The starting design is a 70-residue minibinder modeled against a WapI family immunity protein from Eubacteriales.

Starting design: MIDLSKYPGVEFEKIKTTRKNRVKRREEDGIYEVDLYIGGNHHIFSSKDKKIARAVLHEAVKIYEEYMKQ

Target: MKHRLSTENFTIEIEINIFEQEIDYPINSTLNIYVESDKFGARTTMDIDIKEFAVFVCNLKHLYDFLDGSARLEEAYSIYNYIEFWGTGNGHIVVKGCLNNHCRNGFEQELSFENEFDQTYLKIFVKELYQFYKKYLHK

The two are predicted to dock like this:
């Protein structure tokens, strides 16, 4: 299922494929991620542990509920791909990240992005993520 | 390194790279690939068998972990 957050100048869309047969391994899911920030866009994948994704979702929910703290998603076996959200203390959310291609030909493509939006844009995105993925907090 | 005799049908290639150390999986056109980047080398394991590629992936993760401890 795809989950989308869209503002005037920032879009993130994610879809997770969970490999239930691999649930006990350190990476067990593929996150398809699209980001567009100020007309610069990238699409790539992240190899993740669904338990760590569920922790990220809980941290993002906390950030939405209390406008406090941060939520960061990164790959354990790569330093290339991450995304992080945090509060500015004035009702705005900052998002920062880096997305890199993964292709055999060795040509590198990279998007580093930063953006800011009103916390109200998180409401539906967080509600959906929490509803669908909070169950993976317990292995 | 990964003992390919344990994994029938896996194709292997090793290429020089400037990319930083990582482990990734990739699927394209029914081919399952595992990419292990360590020590300036990109190790590519390819299989048409999803179960074999999965086993290779998790061996690559262990190799990565051992390499990164040094």
């Amino acid at each position: 299922m795809k989950h989308r957050l869209s503002t005037e100048n920032f879009t993130i869309e994610i879809e997770i494929n969970i490999f239930e047969q691999e649930i006990d391994y350190p990476i067990n899911s593929t996150l398809n991620i699209y980001v567009e920030s100020d007309k610069f866009g990238a699409r790539t994948t992240m190899d993740i542990d669904i338990k760590e994704f569920a922790v990220f979702v809980c941290n993002l929910k906390h950030l939405y509920d209390f406008l406090d703290g941060s939520a960061r998603l990164e790959e354990a076996y790569s330093i290339y791909n991450y995304i992080e959200f945090w509060g500015t203390g004035n009702g705005h959310i900052v998002v920062k990240g880096c997305l890199n291609n993964h292709c055999r030909n060795g040509f590198e493509q990279e998007l580093s992005f930063e953006n800011e939006f009103d916390q109200t844009y998180l409401k539906i995105f967080v509600k959906e993520l929490y509803q669908f993925y909070k169950k993976y907090l317990h292995k | 390194m990964i003992d390919l005799s344990k994994y029938p049908g896996v194709e292997f290639e090793k290429i020089k790279t400037t990319r930083k150390n990582r482990v990734k999986r990739r699927e394209e056109d029914g081919i399952y690939e595992v990419d292990l980047y360590i020590g300036g080398n990109h190790h590519i394991f390819s299989s048409k068998d999803k179960k074999i590629a999965r086993a290779v992936l998790h061996e690559a993760v262990k190799i990565y972990e051992e390499y990164m401890k040094q």

Every complex described here is a model, and every binding outcome is a prediction drawn from it, not a measurement.

The binder's second strand makes backbone hydrogen bonds to target Tyr77 and Asp47, and its Lys24 forms salt bridges with target Asp47 and Glu75. The binder's helix lies across target Glu22, Tyr25, Ile27 and Tyr77, while binder Glu13, Arg26, Glu33 and Ile44 gather around target Arg104. This design is the first baseline, and each candidate makes one substitution in the best binder so far.

## Candidate 1: Arg26→Tyr

Binder Arg26, on the second strand, shares its positive charge with nearby target Arg104. What does Arg26→Tyr do?

Result: The candidate is predicted to bind worse. Arginine rests against target Arg104 despite the like charge, whereas tyrosine leans on target His102. Binder Lys24 also loses a hydrogen bond to target Thr45.

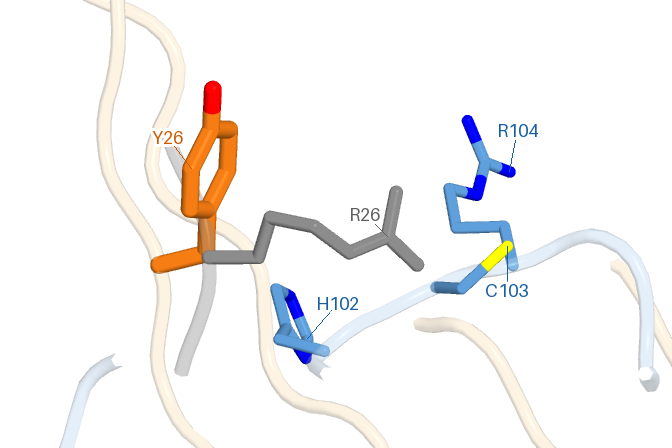
Arg26→Tyr, with the old side chain gray, the new one orange, and target His102, Cys103 and Arg104 blue. Throughout, dashed lines are the polar contacts of just the one model drawn; the discussion ignores those that don't recur across predictions.

## Candidate 2: Arg26→Val

How does a small hydrophobic side chain fare there, with Arg26→Val?

Result: It comes out behind in the prediction. Valine gives up target Arg104 and only grazes His102, suggesting that arginine's packing is worth more than its charge costs.

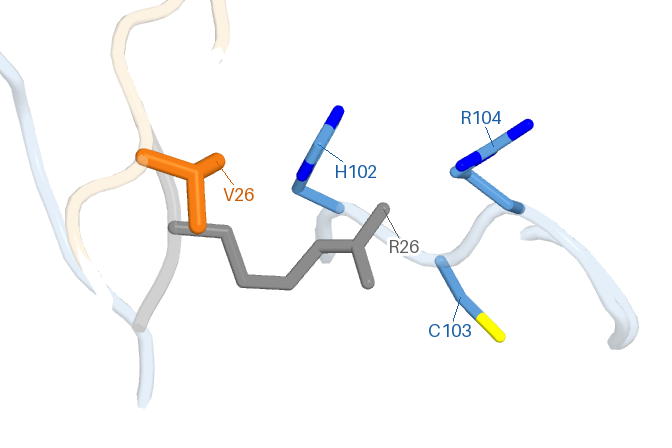
Arg26→Val beside target His102, Cys103 and Arg104.

## Candidate 3: Arg54→His

On the helix, what follows from Arg54→His?

Result: The substitution is computed to be strongly unfavorable. Arginine lies against target Gln21 and Glu22 and hydrogen-bonds to Gln21. Histidine may lack the reach, but the candidate cannot be placed reliably, so its contacts are unknown.

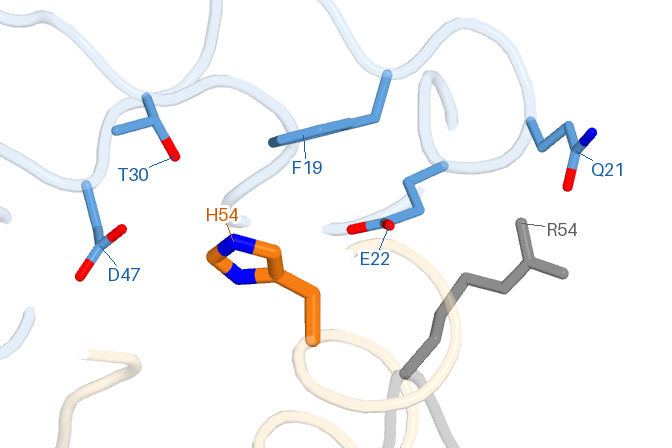
Arg54→His laid onto the baseline pose, with target Phe19, Gln21, Glu22, Thr30 and Asp47.

## Candidate 4: Arg54→Leu

What if Arg54→Leu makes that position nonpolar?

Result: This is a poorer predicted binder. Leucine touches target Glu22 and Tyr25 but cannot hydrogen-bond to Gln21, and binder His58 and Val61 lose target Ile27. Both replacements suggest that this polar patch suits a long hydrogen-bond donor.

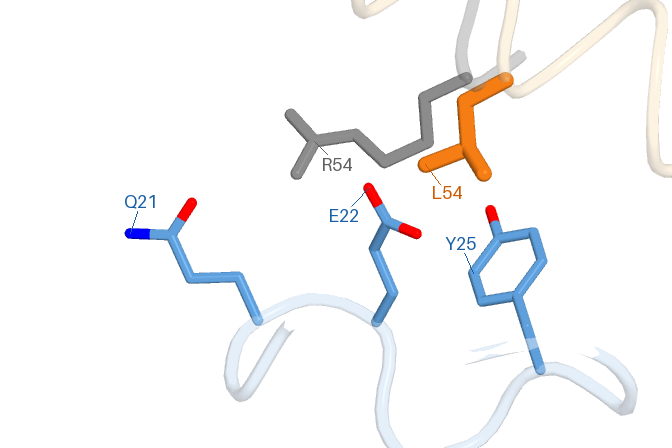
Arg54→Leu with target Gln21, Glu22 and Tyr25.

## Candidate 5: Arg26→Glu

What does reversing the charge beside target Arg104 do, through Arg26→Glu?

Result: The candidate is predicted to bind far worse. A salt bridge looks plausible on paper, yet no dependable pose emerges. Binder Glu13 and Glu33 already pair with target Arg104, so another acid may crowd them while sacrificing arginine's packing.

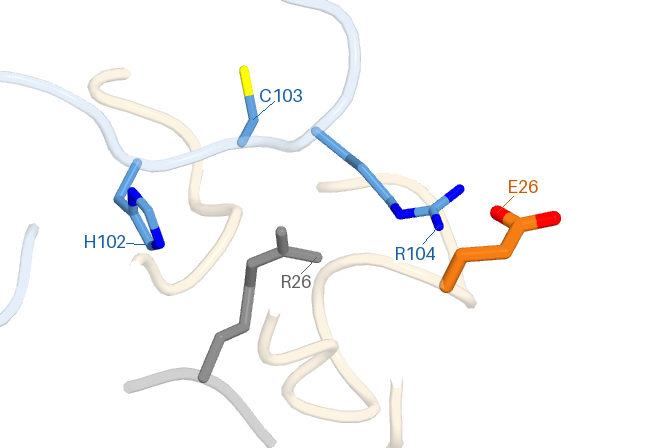
Arg26→Glu laid onto the baseline pose, near target His102, Cys103 and Arg104.

## Candidate 6: Glu13→Asp

On the first strand, Glu13→Asp keeps the charge and removes one carbon. Does length matter?

Result: The substitution is predicted to destabilize the complex. Glutamate forms a salt bridge with target Arg104, while aspartate, probably too short, makes no lasting target contact.

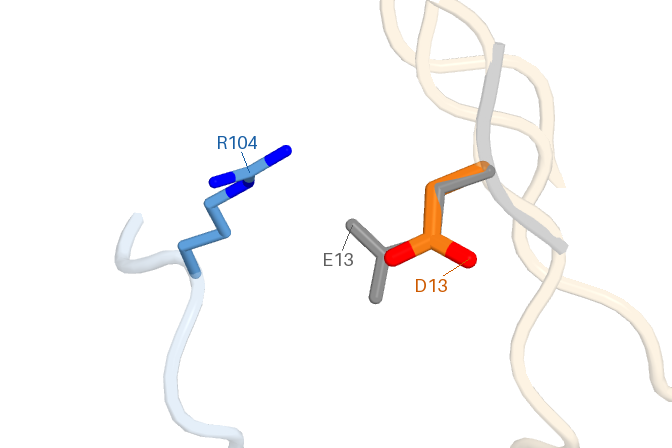
Glu13→Asp with target Arg104.

## Candidate 7: His58→Phe

How does the helix respond when His58→Phe exchanges a polar ring for a nonpolar one?

Result: The exchange is computed to be unfavorable. Phenylalanine keeps target Tyr25 and trades Ile27 for Pro26, but loses histidine's hydrogen bond to target Glu22. Packing alone seems not to replace that bond.

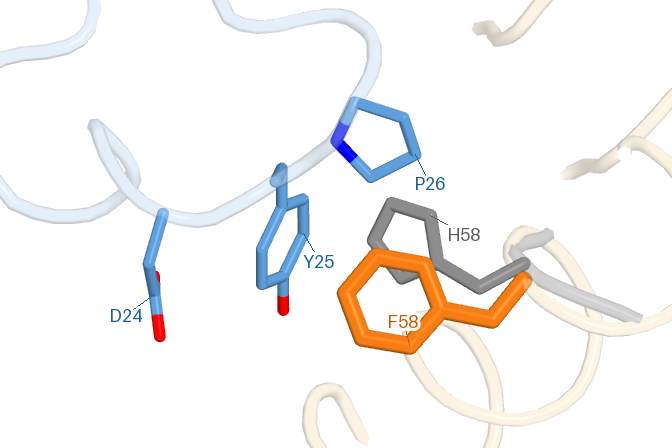
His58→Phe, with the old binder laid onto the new pose beside target Asp24, Tyr25 and Pro26.

## Candidate 8: Lys50→Gln

Earlier in the helix, what comes of removing a charge with Lys50→Gln?

Result: The candidate is predicted to bind better and becomes the baseline. Lysine only brushes target Phe19, whereas glutamine settles against it, perhaps because a neutral amide is easier to bury. Binder Arg25 also shifts away from target Phe19 and Glu22 toward Thr30 and Asp47, so part of the gain may be indirect.

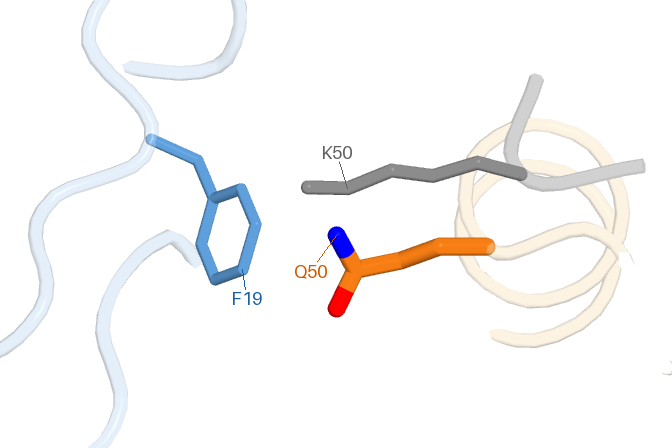
Lys50→Gln beside target Phe19.

## Candidate 9: Lys20→Arg

With binder Gln50 carried forward, what does the conservative loop substitution Lys20→Arg bring?

Result: It comes out far behind in the prediction. The side chain leaves target Ile79 for Tyr80, hydrogen-bonds to Asn100, and forms salt bridges with Glu108 and Glu110. Meanwhile binder Arg22, Lys24 and Arg25 lose contacts, so the new bonds may come at the second strand's expense.

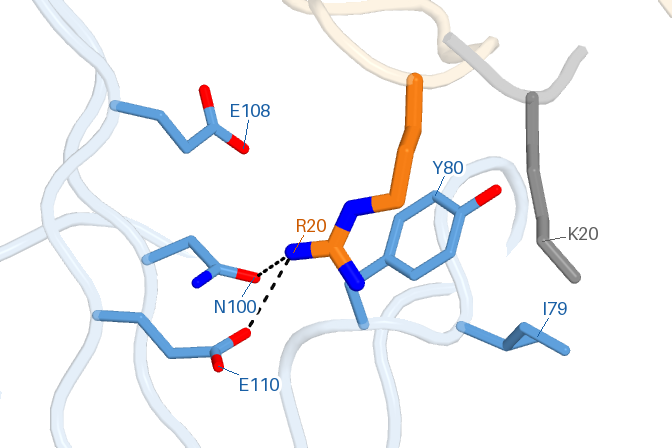
Lys20→Arg among target Ile79, Tyr80, Asn100, Glu108 and Glu110.

## Candidate 10: Val61→Ile

What does one extra carbon on the helix do, in Val61→Ile?

Result: This is a much poorer predicted binder. Both side chains touch target Ile27 and Tyr77, and binder His58 loses its packing against target Glu22. The contacts do not explain so large an effect.

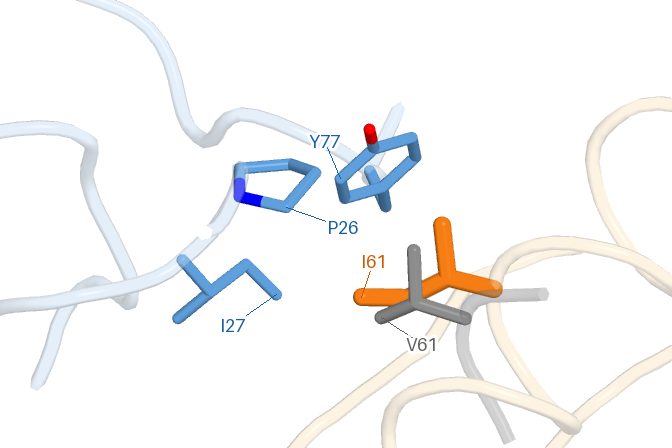
Val61→Ile with target Pro26, Ile27 and Tyr77.

## Candidate 11: Glu13→Tyr

How does an aromatic ring fare on the first strand, with Glu13→Tyr?

Result: It is computed to be highly unfavorable. Glutamate has no persistent target contact in this baseline, and the candidate has no trustworthy pose, so the cause is unclear. As with aspartate, losing an acid able to reach target Arg104 may matter.

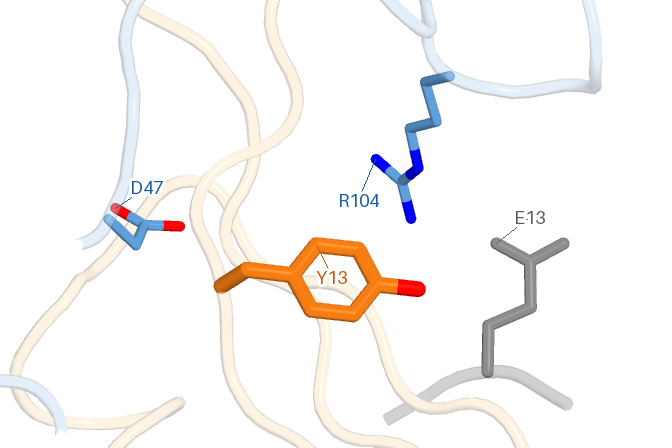
Glu13→Tyr laid onto the baseline pose, with target Asp47 and Arg104.

## Candidate 12: Val23→Phe

What happens when Val23→Phe enlarges a hydrophobic side chain on the second strand?

Result: The candidate is predicted to bind much worse. Valine sits against target Tyr77, and their backbones share a hydrogen bond. Phenylalanine yields no reliable placement, possibly because its ring obstructs that close approach.

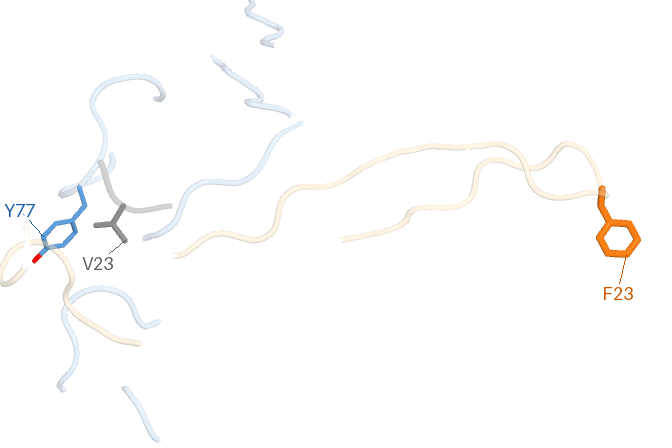
Val23→Phe laid onto the baseline pose beside target Tyr77.

## Candidate 13: Gln50→Val

Back on the helix, how does Gln50→Val compare?

Result: Valine comes out behind in the prediction. It loses glutamine's contact with target Phe19, and binder Arg25 returns to target Phe19 and Glu22. Taken with lysine, this suggests that the position benefits from both reach and neutrality.

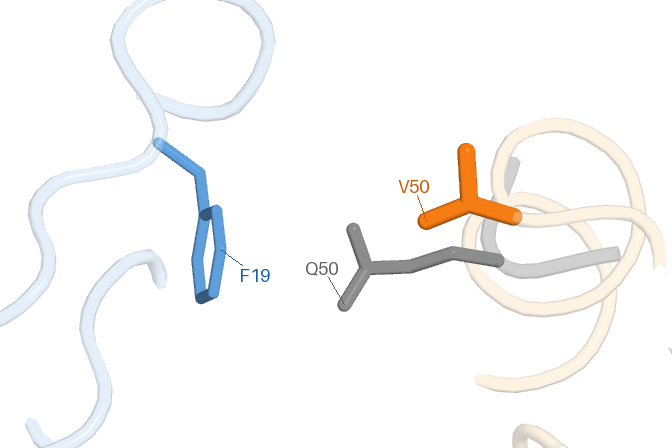
Gln50→Val with target Phe19.

## Candidate 14: Glu65→Leu

Late in the helix, Glu65→Leu replaces an acid with a hydrocarbon. Which way does it go?

Result: It is predicted to destabilize the complex greatly. Leucine still touches target Tyr77 but cannot accept the hydrogen bond that glutamate does, a likely cause. Binder Gln50 and Arg54 also lose target Phe19.

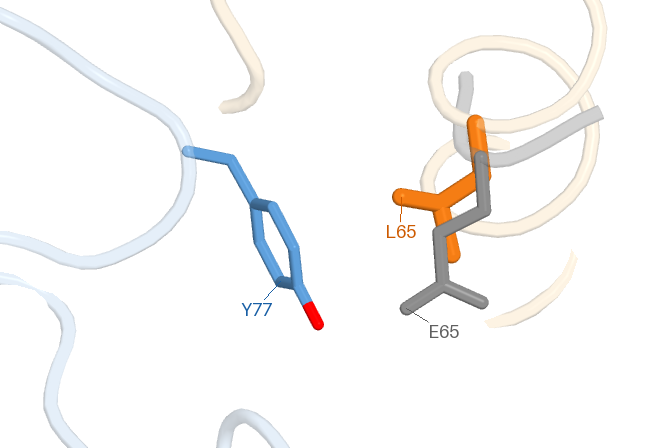
Glu65→Leu beside target Tyr77.

## Candidate 15: Tyr64→Met

Next door, what does trading a ring for a flexible chain do, in Tyr64→Met?

Result: The candidate is a far poorer predicted binder. Methionine retains contact with target Tyr77, but binder Arg22 and Arg25 lose hydrogen bonds to target Ser78 and Thr30, respectively. The rigid ring may help seat the wider interface.

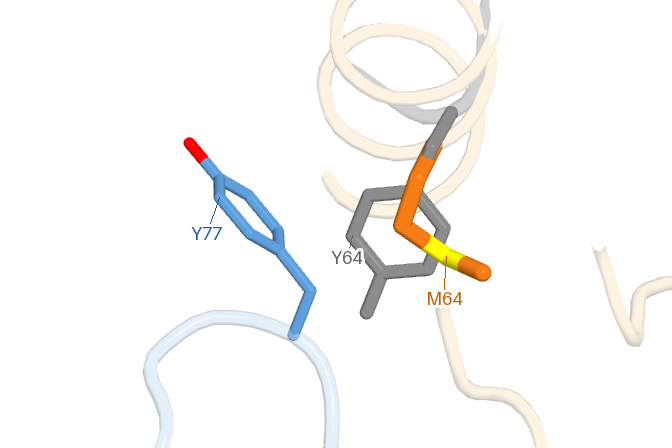
Tyr64→Met beside target Tyr77.

## Candidate 16: Arg25→Thr

On the second strand, what comes of the shorter, uncharged side chain in Arg25→Thr?

Result: The candidate comes out far ahead in the prediction and becomes the baseline. Arginine's salt bridge to target Asp47 and hydrogen bond to Thr30 disappear. Threonine keeps the backbone bond and packing with target Asp47 and adds a side-chain hydrogen bond to it. Its preference for strands may steady this short-range pairing.

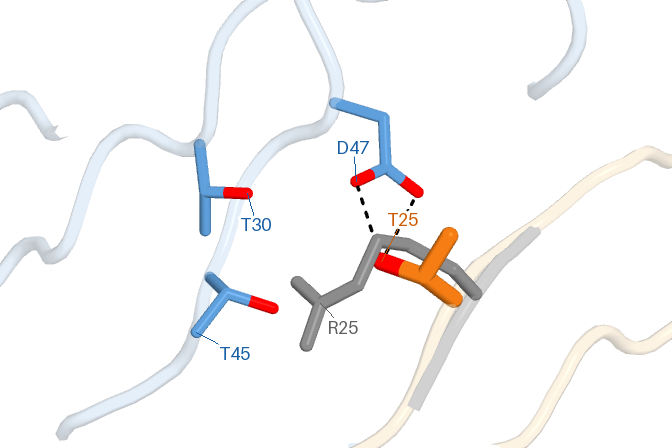
Arg25→Thr with target Thr30, Thr45 and Asp47.

## Candidate 17: Val23→Leu

With binder Thr25 and Gln50 in place, what does Val23→Leu do?

Result: The substitution is computed to be unfavorable. Leucine preserves both the backbone bond and the packing with target Tyr77, so the local contacts give no explanation. Together with phenylalanine, it suggests that compact, beta-branched valine suits this strand.

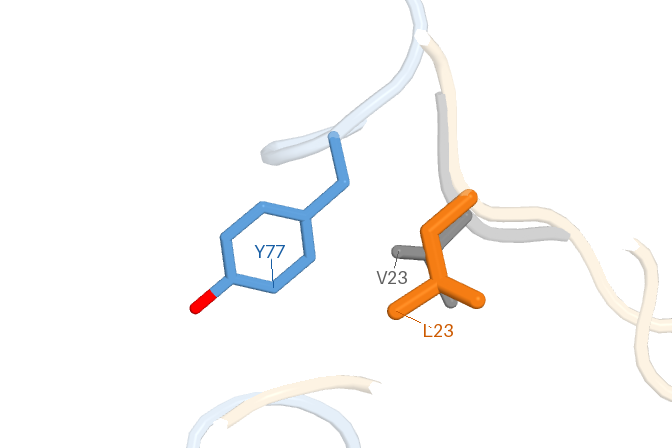
Val23→Leu beside target Tyr77.

## Candidate 18: Leu57→Val

What is the effect of shortening a helix side chain with Leu57→Val?

Result: Predicted binding is about the same, and the baseline stays. Leucine's contact with target Ile27 disappears, while binder Arg54 gains a hydrogen bond to that residue's backbone, which may compensate.

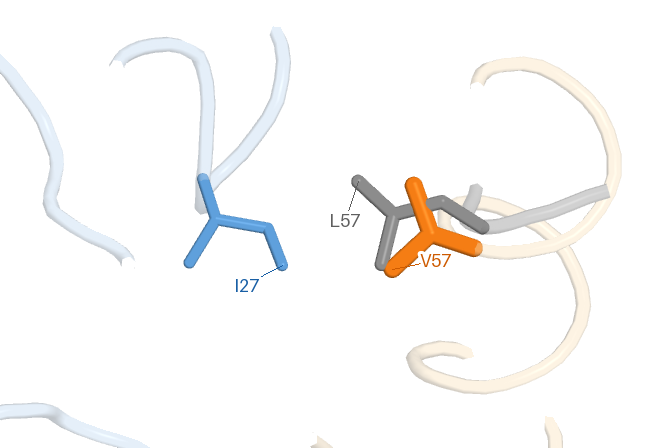
Leu57→Val with target Ile27.

## What the predictions favor

The best design carries Arg25→Thr/Lys50→Gln and is predicted to bind far better than the start, with a confidently modeled interface.

Final design: MIDLSKYPGVEFEKIKTTRKNRVKTREEDGIYEVDLYIGGNHHIFSSKDQKIARAVLHEAVKIYEEYMKQ

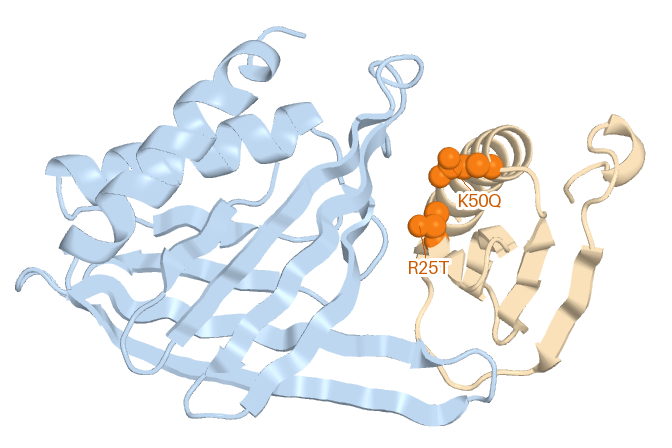
The final complex, with the target pale blue, the binder pale orange, and the Arg25→Thr/Lys50→Gln side chains as orange spheres.

The predictions favor a binder strand held close to target Tyr77 and Asp47. It needs compact Val23, positive Lys24 between target Asp47 and Glu75, and a short hydrogen-bonding side chain at Thr25.

On the binder's helix, they favor neutral Gln50 reaching target Phe19, with long, basic Arg54 and polar His58 at target Glu22. Target Tyr77 is best met by the binder's small Val61, aromatic Tyr64 and hydrogen-bonding Glu65, while position 57 tolerates valine. Around target Arg104, they favor keeping binder Glu13 and Arg26 alongside the untested Glu33.

The changes to avoid, by these predictions, are added bulk at binder positions 23 and 61, nonpolar replacements for the helix's hydrogen-bonding residues, and new salt bridges from position 20 that cost the strand its contacts.